# A minibinder for a bacterial winged helix-turn-helix protein

The target is a bacterial winged helix-turn-helix domain-containing protein.

Target sequence: MAVPTYDLFIEPVLRYLAAHPEGVSAKDAHEAAADVLCVSDEDRQELLPSGAQLIYKNRAGWAHDRLKRAGLSSSPRRGTWKILRRDLIL

Starting binder sequence: SNKSKPLIAADAVSYRRQIAETEAVRSVIMDKVQPLVPRWHAAEASGKQPKLAKKLKAQIMALQDAGYKLTVRREKLEKDLEDAEEALAQ

Backbone model:
Amino acid sequence: MAVPTYDLFIEPVLRYLAAHPEGVSAKDAHEAAADVLCVSDEDRQELLPSGAQLIYKNRAGWAHDRLKRAGLSSSPRRGTWKILRRDLIL
Amino acid sequence: SNKSKPLIAADAVSYRRQIAETEAVRSVIMDKVQPLVPRWHAAEASGKQPKLAKKLKAQIMALQDAGYKLTVRREKLEKDLEDAEEALAQ
């Protein structure tokens, strides 16, 4: 089974950030979202065409970029993701 | 490197400008990917448009690669800016 497209990562990432409002590492958010989406260990090894990054991490990152553009989250420092909208009930 | 503080400050201004420019291009790439995803889902679900599905997947993956290269560039610039600001604080 292939890695889901970034749109399917949006809700799992948002829910994880909401559950940890103090902020999370990007690495932990990648894994939590991939776990919710049932991304297999084999699929977590698939690389972008360039070989520069793992696809599931890239797609989780894009989902977070969409959340940031929507004003729902931030990157307060490198490698840390944090929810901005505390009124979101997940 | 023992650059003078006025020169370090000029570097910091340049890094901030380059970060903003890099993020602007990443935003354009994200805007280009966003409408391709639902089109790809539709072509895949139909089962009758294999050439379109393949073309859309390739476009999405190429844009994701380009976006990641810009992420790497931004992170390097952010590190350089951080170093410059630390030097100015001394």
């Amino acid at each position: 089974m292939a890695v889901p497209t970034y749109d399917l990562f949006i809700e799992p990432v948002l829910r994880y950030l909401a559950a940890h409002p103090e902020g999370v590492s990007a690495k932990d958010a990648h894994e939590a979202a991939a776990d919710v989406l049932c991304v297999s260990d084999e699929d977590r090894q698939e690389l972008l065409p360039s070989g520069a990054q793992l696809i599931y991490k890239n797609r989780a990152g894009w989902a977070h970029d969409r959340l940031k553009r929507a004003g729902l989250s931030s990157s307060p420092r490198r490698g840390t993701w944090k929810i901005l909208r505390r009124d979101l009930i997940l | 490197s023992n650059k003078s503080k006025p020169l370090i400050a000029a570097d910091a201004v340049s890094y901030r400008r380059q970060i903003a420019e890099t993020e602007a291009v990443r935003s354009v790439i994200m805007d280009k990917v966003q409408p391709l995803v639902p089109r790809w889902h539709a072509a895949e679900a139909s089962g009758k448009q294999p050439k379109l599905a393949k073309k859309l997947k390739a476009q999405i993956m190429a844009l994701q690669d380009a976006g990641y290269k810009l992420t790497v560039r931004r992170e390097k610039l952010e590190k350089d800016l951080e170093d410059a600001e630390e030097a100015l604080a001394q």

Every structure and outcome here is a computed prediction, with no experiment to confirm it.

## The target surface from Asn58 to Arg69

Q: Does R26K, in the binder's first helix, raise predicted binding over the starting design?

A: It doesn't; predicted binding is about flat. Arg26 forms a salt bridge with target Asp65, and lysine forms the same bridge, so either positive side chain seems to serve. The starting sequence remains the working design.

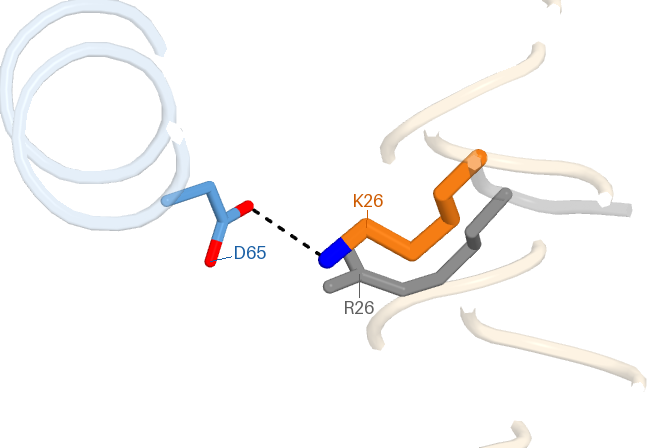
R26K, with the old side chain in gray, the new one in orange and target Asp65 in blue. The close-ups each come from a single predicted structure, whose polar contacts are dashed; the text follows the consensus of the predictions, so the two can differ.

Q: Is the Q64D variant, changed in the second helix, predicted to bind more strongly than the working design?

A: Yes, it is predicted to be stronger. Gln64 rests against target Trp62, whereas aspartate makes a salt bridge with target Arg59 and a backbone hydrogen bond with target Asn58. These polar links probably outweigh some packing lost elsewhere. Q64D is carried forward.

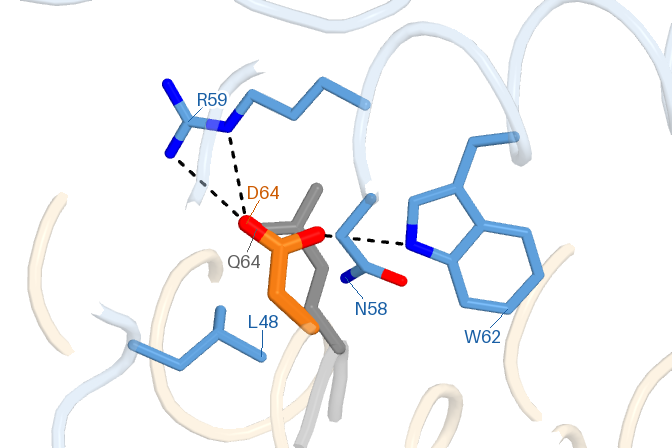
Q64D beside target Leu48, Asn58, Arg59 and Trp62.

Q: What happens to modelled affinity when M30F is introduced into the first helix?

A: Modelled affinity rises sharply. Met30 lies against target Trp62, Asp65 and Arg66; phenylalanine keeps these partners and adds target Tyr6 and Arg69. A broad, rigid ring plausibly suits this patch of aromatic and arginine side chains better than a flexible chain does. M30F joins the working design.

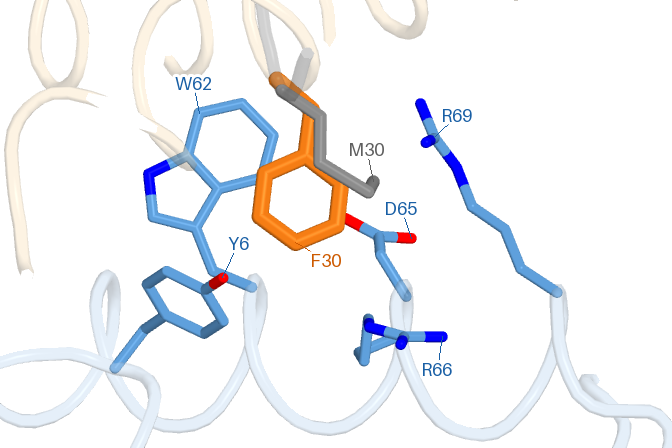
M30F among target Tyr6, Trp62, Asp65, Arg66 and Arg69.

## Charges along the binder's second helix

Q: After K79D, does predicted binding go down?

A: No, the prediction stays about level. Lys79 touches target Arg78, and aspartate turns that contact into a salt bridge. However, binder Glu82 loses its own bridge to that arginine, so the gain may be only an exchange. Lys79 stays.

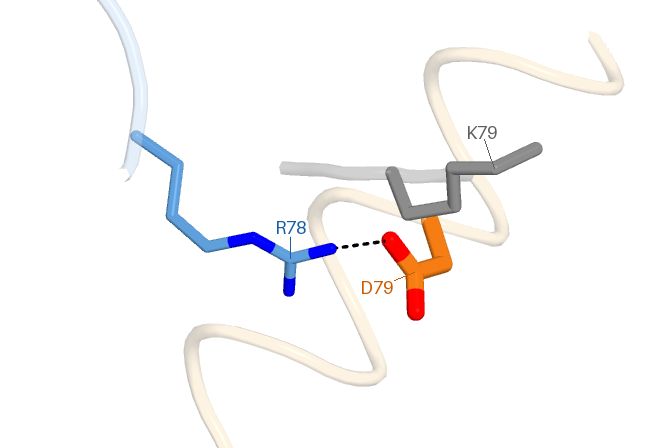
K79D next to target Arg78.

Q: Does K69E raise predicted binding?

A: It doesn't; predicted binding is essentially unchanged. Neither lysine nor glutamate holds a lasting contact with the target, which may be why reversing the charge matters little. New packing elsewhere, on target Met1 and Leu48, brings no clear benefit, and the change is set aside.

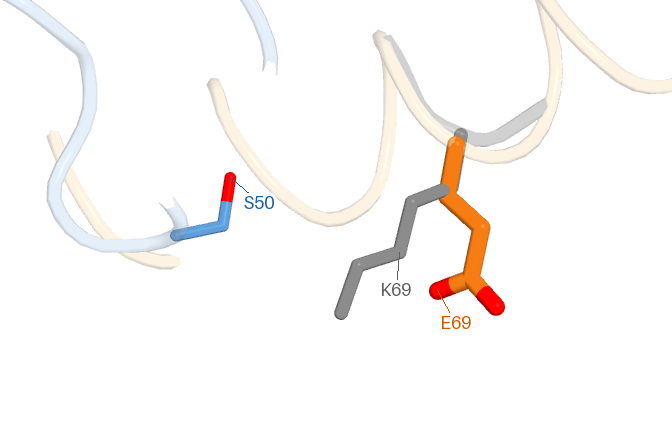
K69E shown with target Ser50.

## Where the two helices face the target

Q: Is the F30N variant expected to be a stronger binder than the working design?

A: No, it is expected to be far weaker. Phe30 spans target Tyr6 and the patch around Trp62, whereas the asparagine variant cannot be placed reliably on the target. Its contacts are therefore unknown, but a small polar amide is probably a poor substitute for the ring. Phe30 stays.

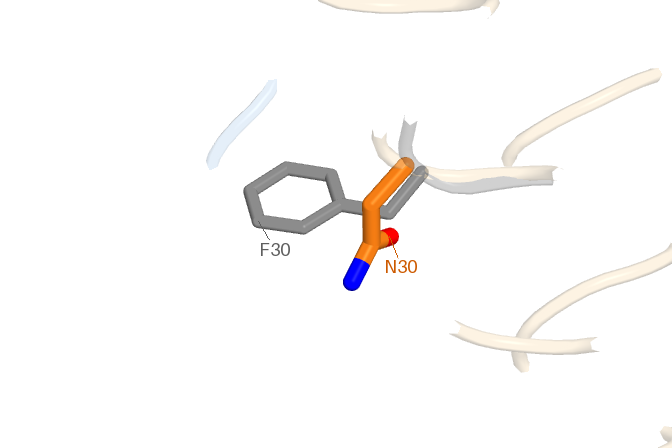
F30N, with the old binder laid onto the new pose and no target residue near enough to draw.

Q: What happens to computed affinity with V37I, in the first helix?

A: Computed affinity falls steeply. Both side chains touch target Thr5 and Tyr6, so the local contacts don't explain the drop. Further away, binder Ser27 loses its backbone hydrogen bond to target Arg69, and binder Phe30 loses contact with that arginine. Perhaps the extra methyl group shifts the helix. Val37 is kept.

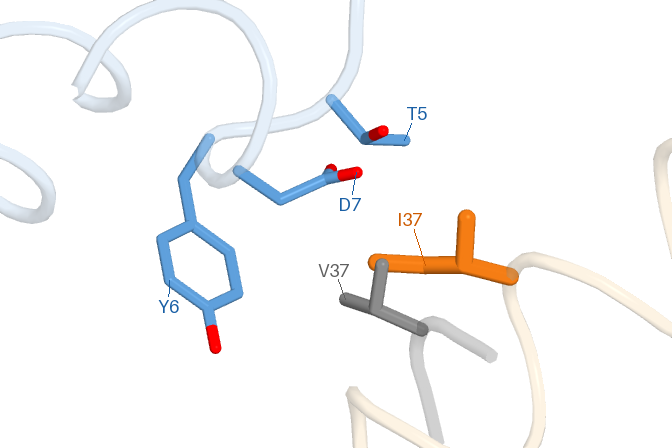
V37I against target Thr5, Tyr6 and Asp7.

Q: After M61W, in the second helix, does predicted binding go down?

A: Yes, predicted binding goes down. Tryptophan keeps methionine's contacts with target Pro49 and Ile55 and also reaches target Arg59. The bulky ring may crowd this arginine, the salt-bridge partner of binder Asp64. The working design retains Met61.

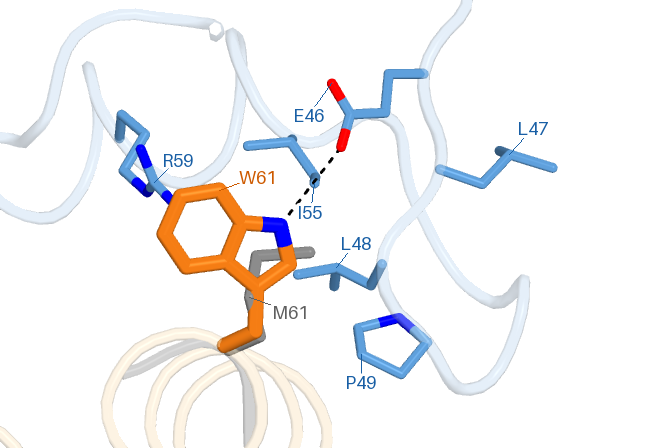
M61W with nearby target residues, including Pro49, Ile55 and Arg59.

Q: Does S27D, in the first helix, raise modelled binding?

A: It doesn't; it lowers modelled binding greatly. Ser27 hydrogen bonds to target Arg69, while aspartate forms salt bridges with target Arg66 and Arg69. The charges match, yet binder Phe30 loses its packing against target Asp65 and Arg69. The new bridges may rearrange the patch at the ring's expense. Ser27 remains.

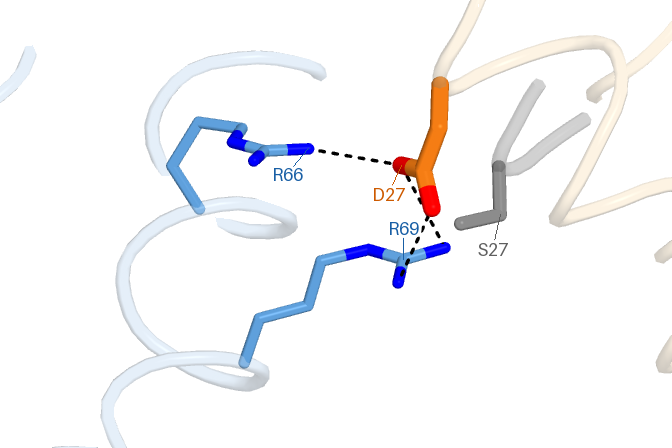
S27D facing target Arg66 and Arg69.

Q: Is the D65P variant, changed in the second helix, predicted to be stronger than the working design?

A: No, it is predicted to be much weaker. Binder Asp65 sits against the target loop at Pro49 and Ser50, hydrogen bonding to the serine's backbone and side chain. With proline, no dependable bound arrangement emerges. Proline lacks the carboxylate and tends to distort helices, and either could be responsible. Binder Asp65 stays.

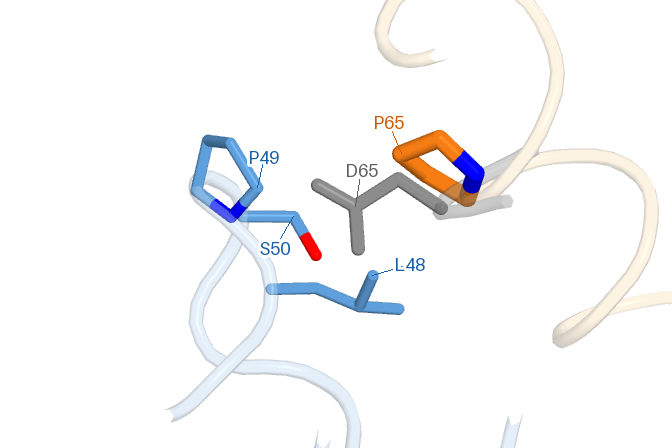
D65P by target Leu48, Pro49 and Ser50.

## Around target Gln53 and Trp62

Q: What happens to predicted affinity when Y68G is introduced into the second helix?

A: Predicted affinity rises. Tyr68 lies against target Leu48, Ala52 and Gln53, which glycine only grazes. Its neighbours gain, however: binder Asp64 recovers a backbone hydrogen bond to target Asn58 that was lost with M30F, binder Asp65 meets target Leu48, and binder Lys69 reaches target Ser50. Removing the ring may let the helix settle against the loop. Y68G is carried forward.

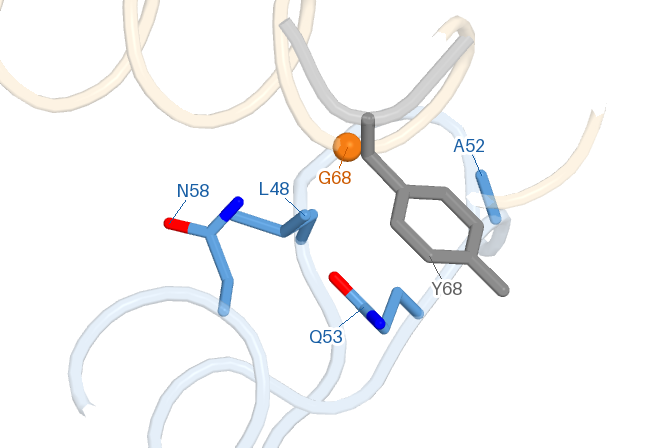
Y68G opposite target Leu48, Ala52, Gln53 and Asn58.

Q: After F30I, does computed binding go down?

A: Yes, computed binding drops a long way. Isoleucine still touches target Trp62 and Asp65 but loses phenylalanine's contacts with target Tyr6, Arg66 and Arg69. Being hydrophobic is apparently not enough when the side chain is too short to cover the patch. The change is dropped.

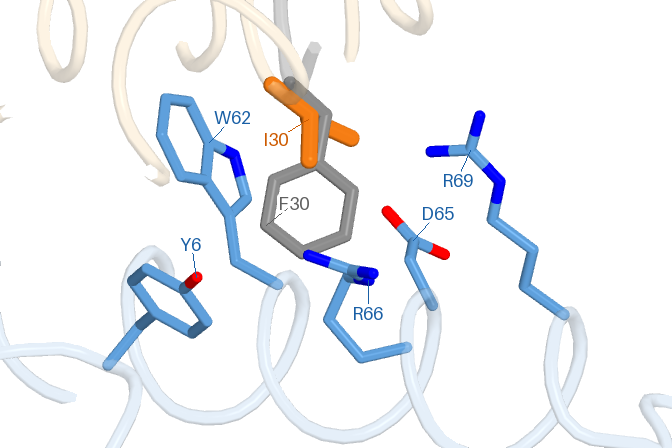
F30I with target Tyr6, Trp62, Asp65, Arg66 and Arg69.

Q: Does G68V raise predicted binding?

A: It doesn't; it lowers predicted binding. Valine presses on target Leu48, Ala52, Gln53 and Asn58, where glycine hardly makes contact. Meanwhile, binder Asp64 loses its backbone bond to target Asn58, and binder Lys69 leaves target Ser50. As with tyrosine, bulk here seems to cost the neighbours more than it contributes. Gly68 stays.

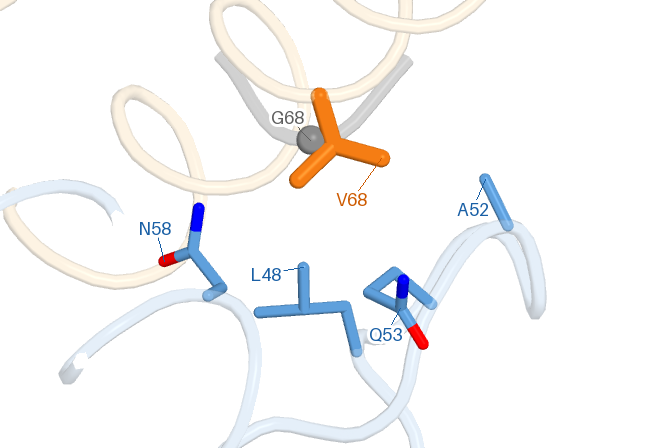
G68V near target Leu48, Ala52, Gln53 and Asn58.

Q: Is the G67L variant, changed one position earlier, expected to bind more strongly than the working design?

A: No, it is expected to be far weaker. Gly67 just brushes target Asn58 and Trp62. Leucine packs against that tryptophan, but binder Ile29 loses contact with it, and binder Val33 and Gln34 come away from target Tyr6. The added bulk may wedge the first helix out of position. Gly67 is kept.

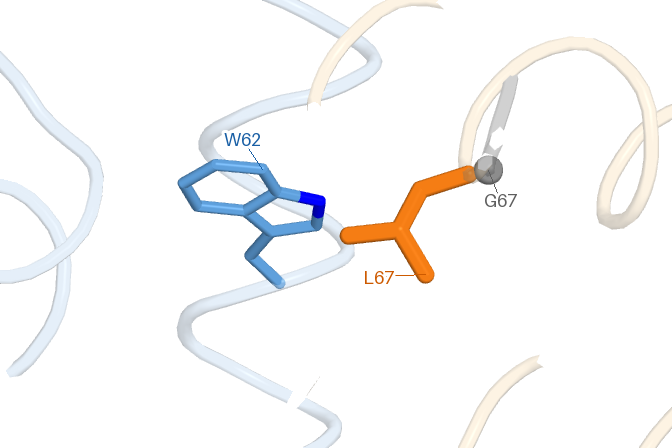
G67L beside target Trp62.

Q: What happens to modelled affinity with V33I, in the first helix?

A: Modelled affinity holds roughly steady. Valine and isoleucine both rest on target Tyr6 and Trp62. This position seems to have room for the extra methyl group that position 37 does not tolerate, but gains nothing from it. Val33 remains.

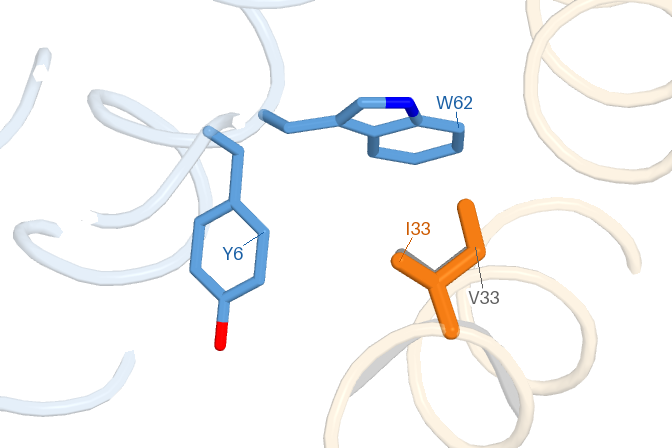
V33I against target Tyr6 and Trp62.

Q: After F30H, does predicted binding go down?

A: Yes, predicted binding falls. Histidine keeps phenylalanine's contacts with target Trp62, Asp65, Arg66 and Arg69 but misses target Tyr6, and binder Val33 loses touch with target Trp62. A smaller, more polar ring may do part of the job, which would fit a milder loss than with asparagine or isoleucine. Phe30 stays.

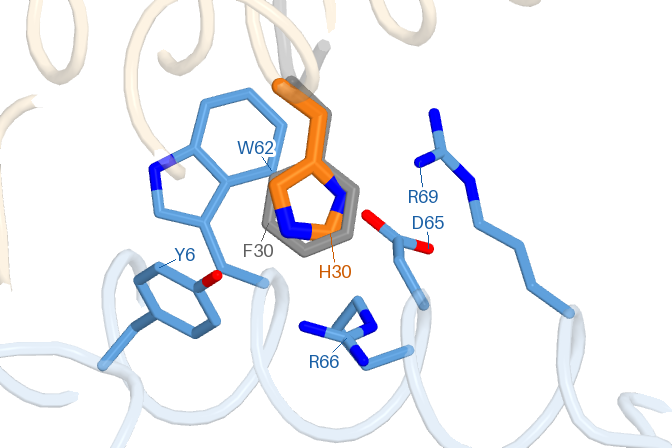
F30H amid target Tyr6, Trp62, Asp65, Arg66 and Arg69.

## The interface as a whole

The best design in the series carries M30F, Q64D and Y68G. It is predicted to bind far better than the start, and its interface is modelled with confidence.

Final binder sequence: SNKSKPLIAADAVSYRRQIAETEAVRSVIFDKVQPLVPRWHAAEASGKQPKLAKKLKAQIMALDDAGGKLTVRREKLEKDLEDAEEALAQ

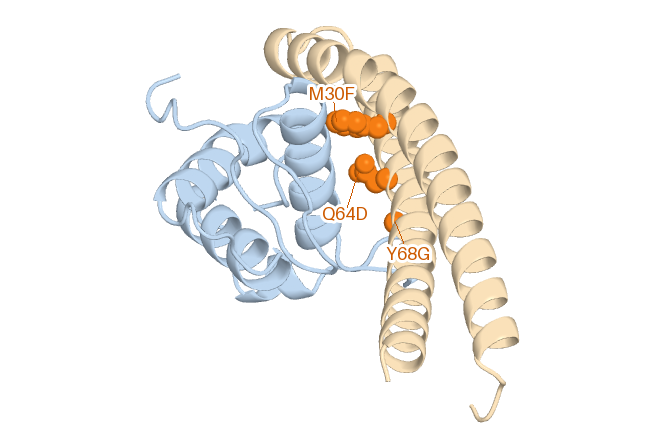
The whole final complex, with the target in pale blue, the binder in pale orange and the changes M30F, Q64D and Y68G as orange spheres.

On the binder's first helix, the predictions favor a large, nonpolar aromatic ring at position 30, covering target Tyr6, Trp62, Asp65, Arg66 and Arg69. Around it they favor serine over aspartate at 27 and valine over isoleucine at 37. Position 33 accepts valine or isoleucine, and position 26 accepts arginine or lysine opposite target Asp65.

On the second helix, they favor aspartate at 64 to pair with target Arg59, aspartate at 65 to hydrogen bond with target Ser50, flexible methionine over tryptophan at 61, and glycine at 67 and 68. Reversing the charge at 69 or 79 makes little predicted difference.

The predictions argue against smaller or more polar residues at binder position 30, proline at 65, and added bulk at 37, 61, 67 or 68. On this target, a new salt bridge or packing contact is best judged together with what the rest of the interface gives up for it.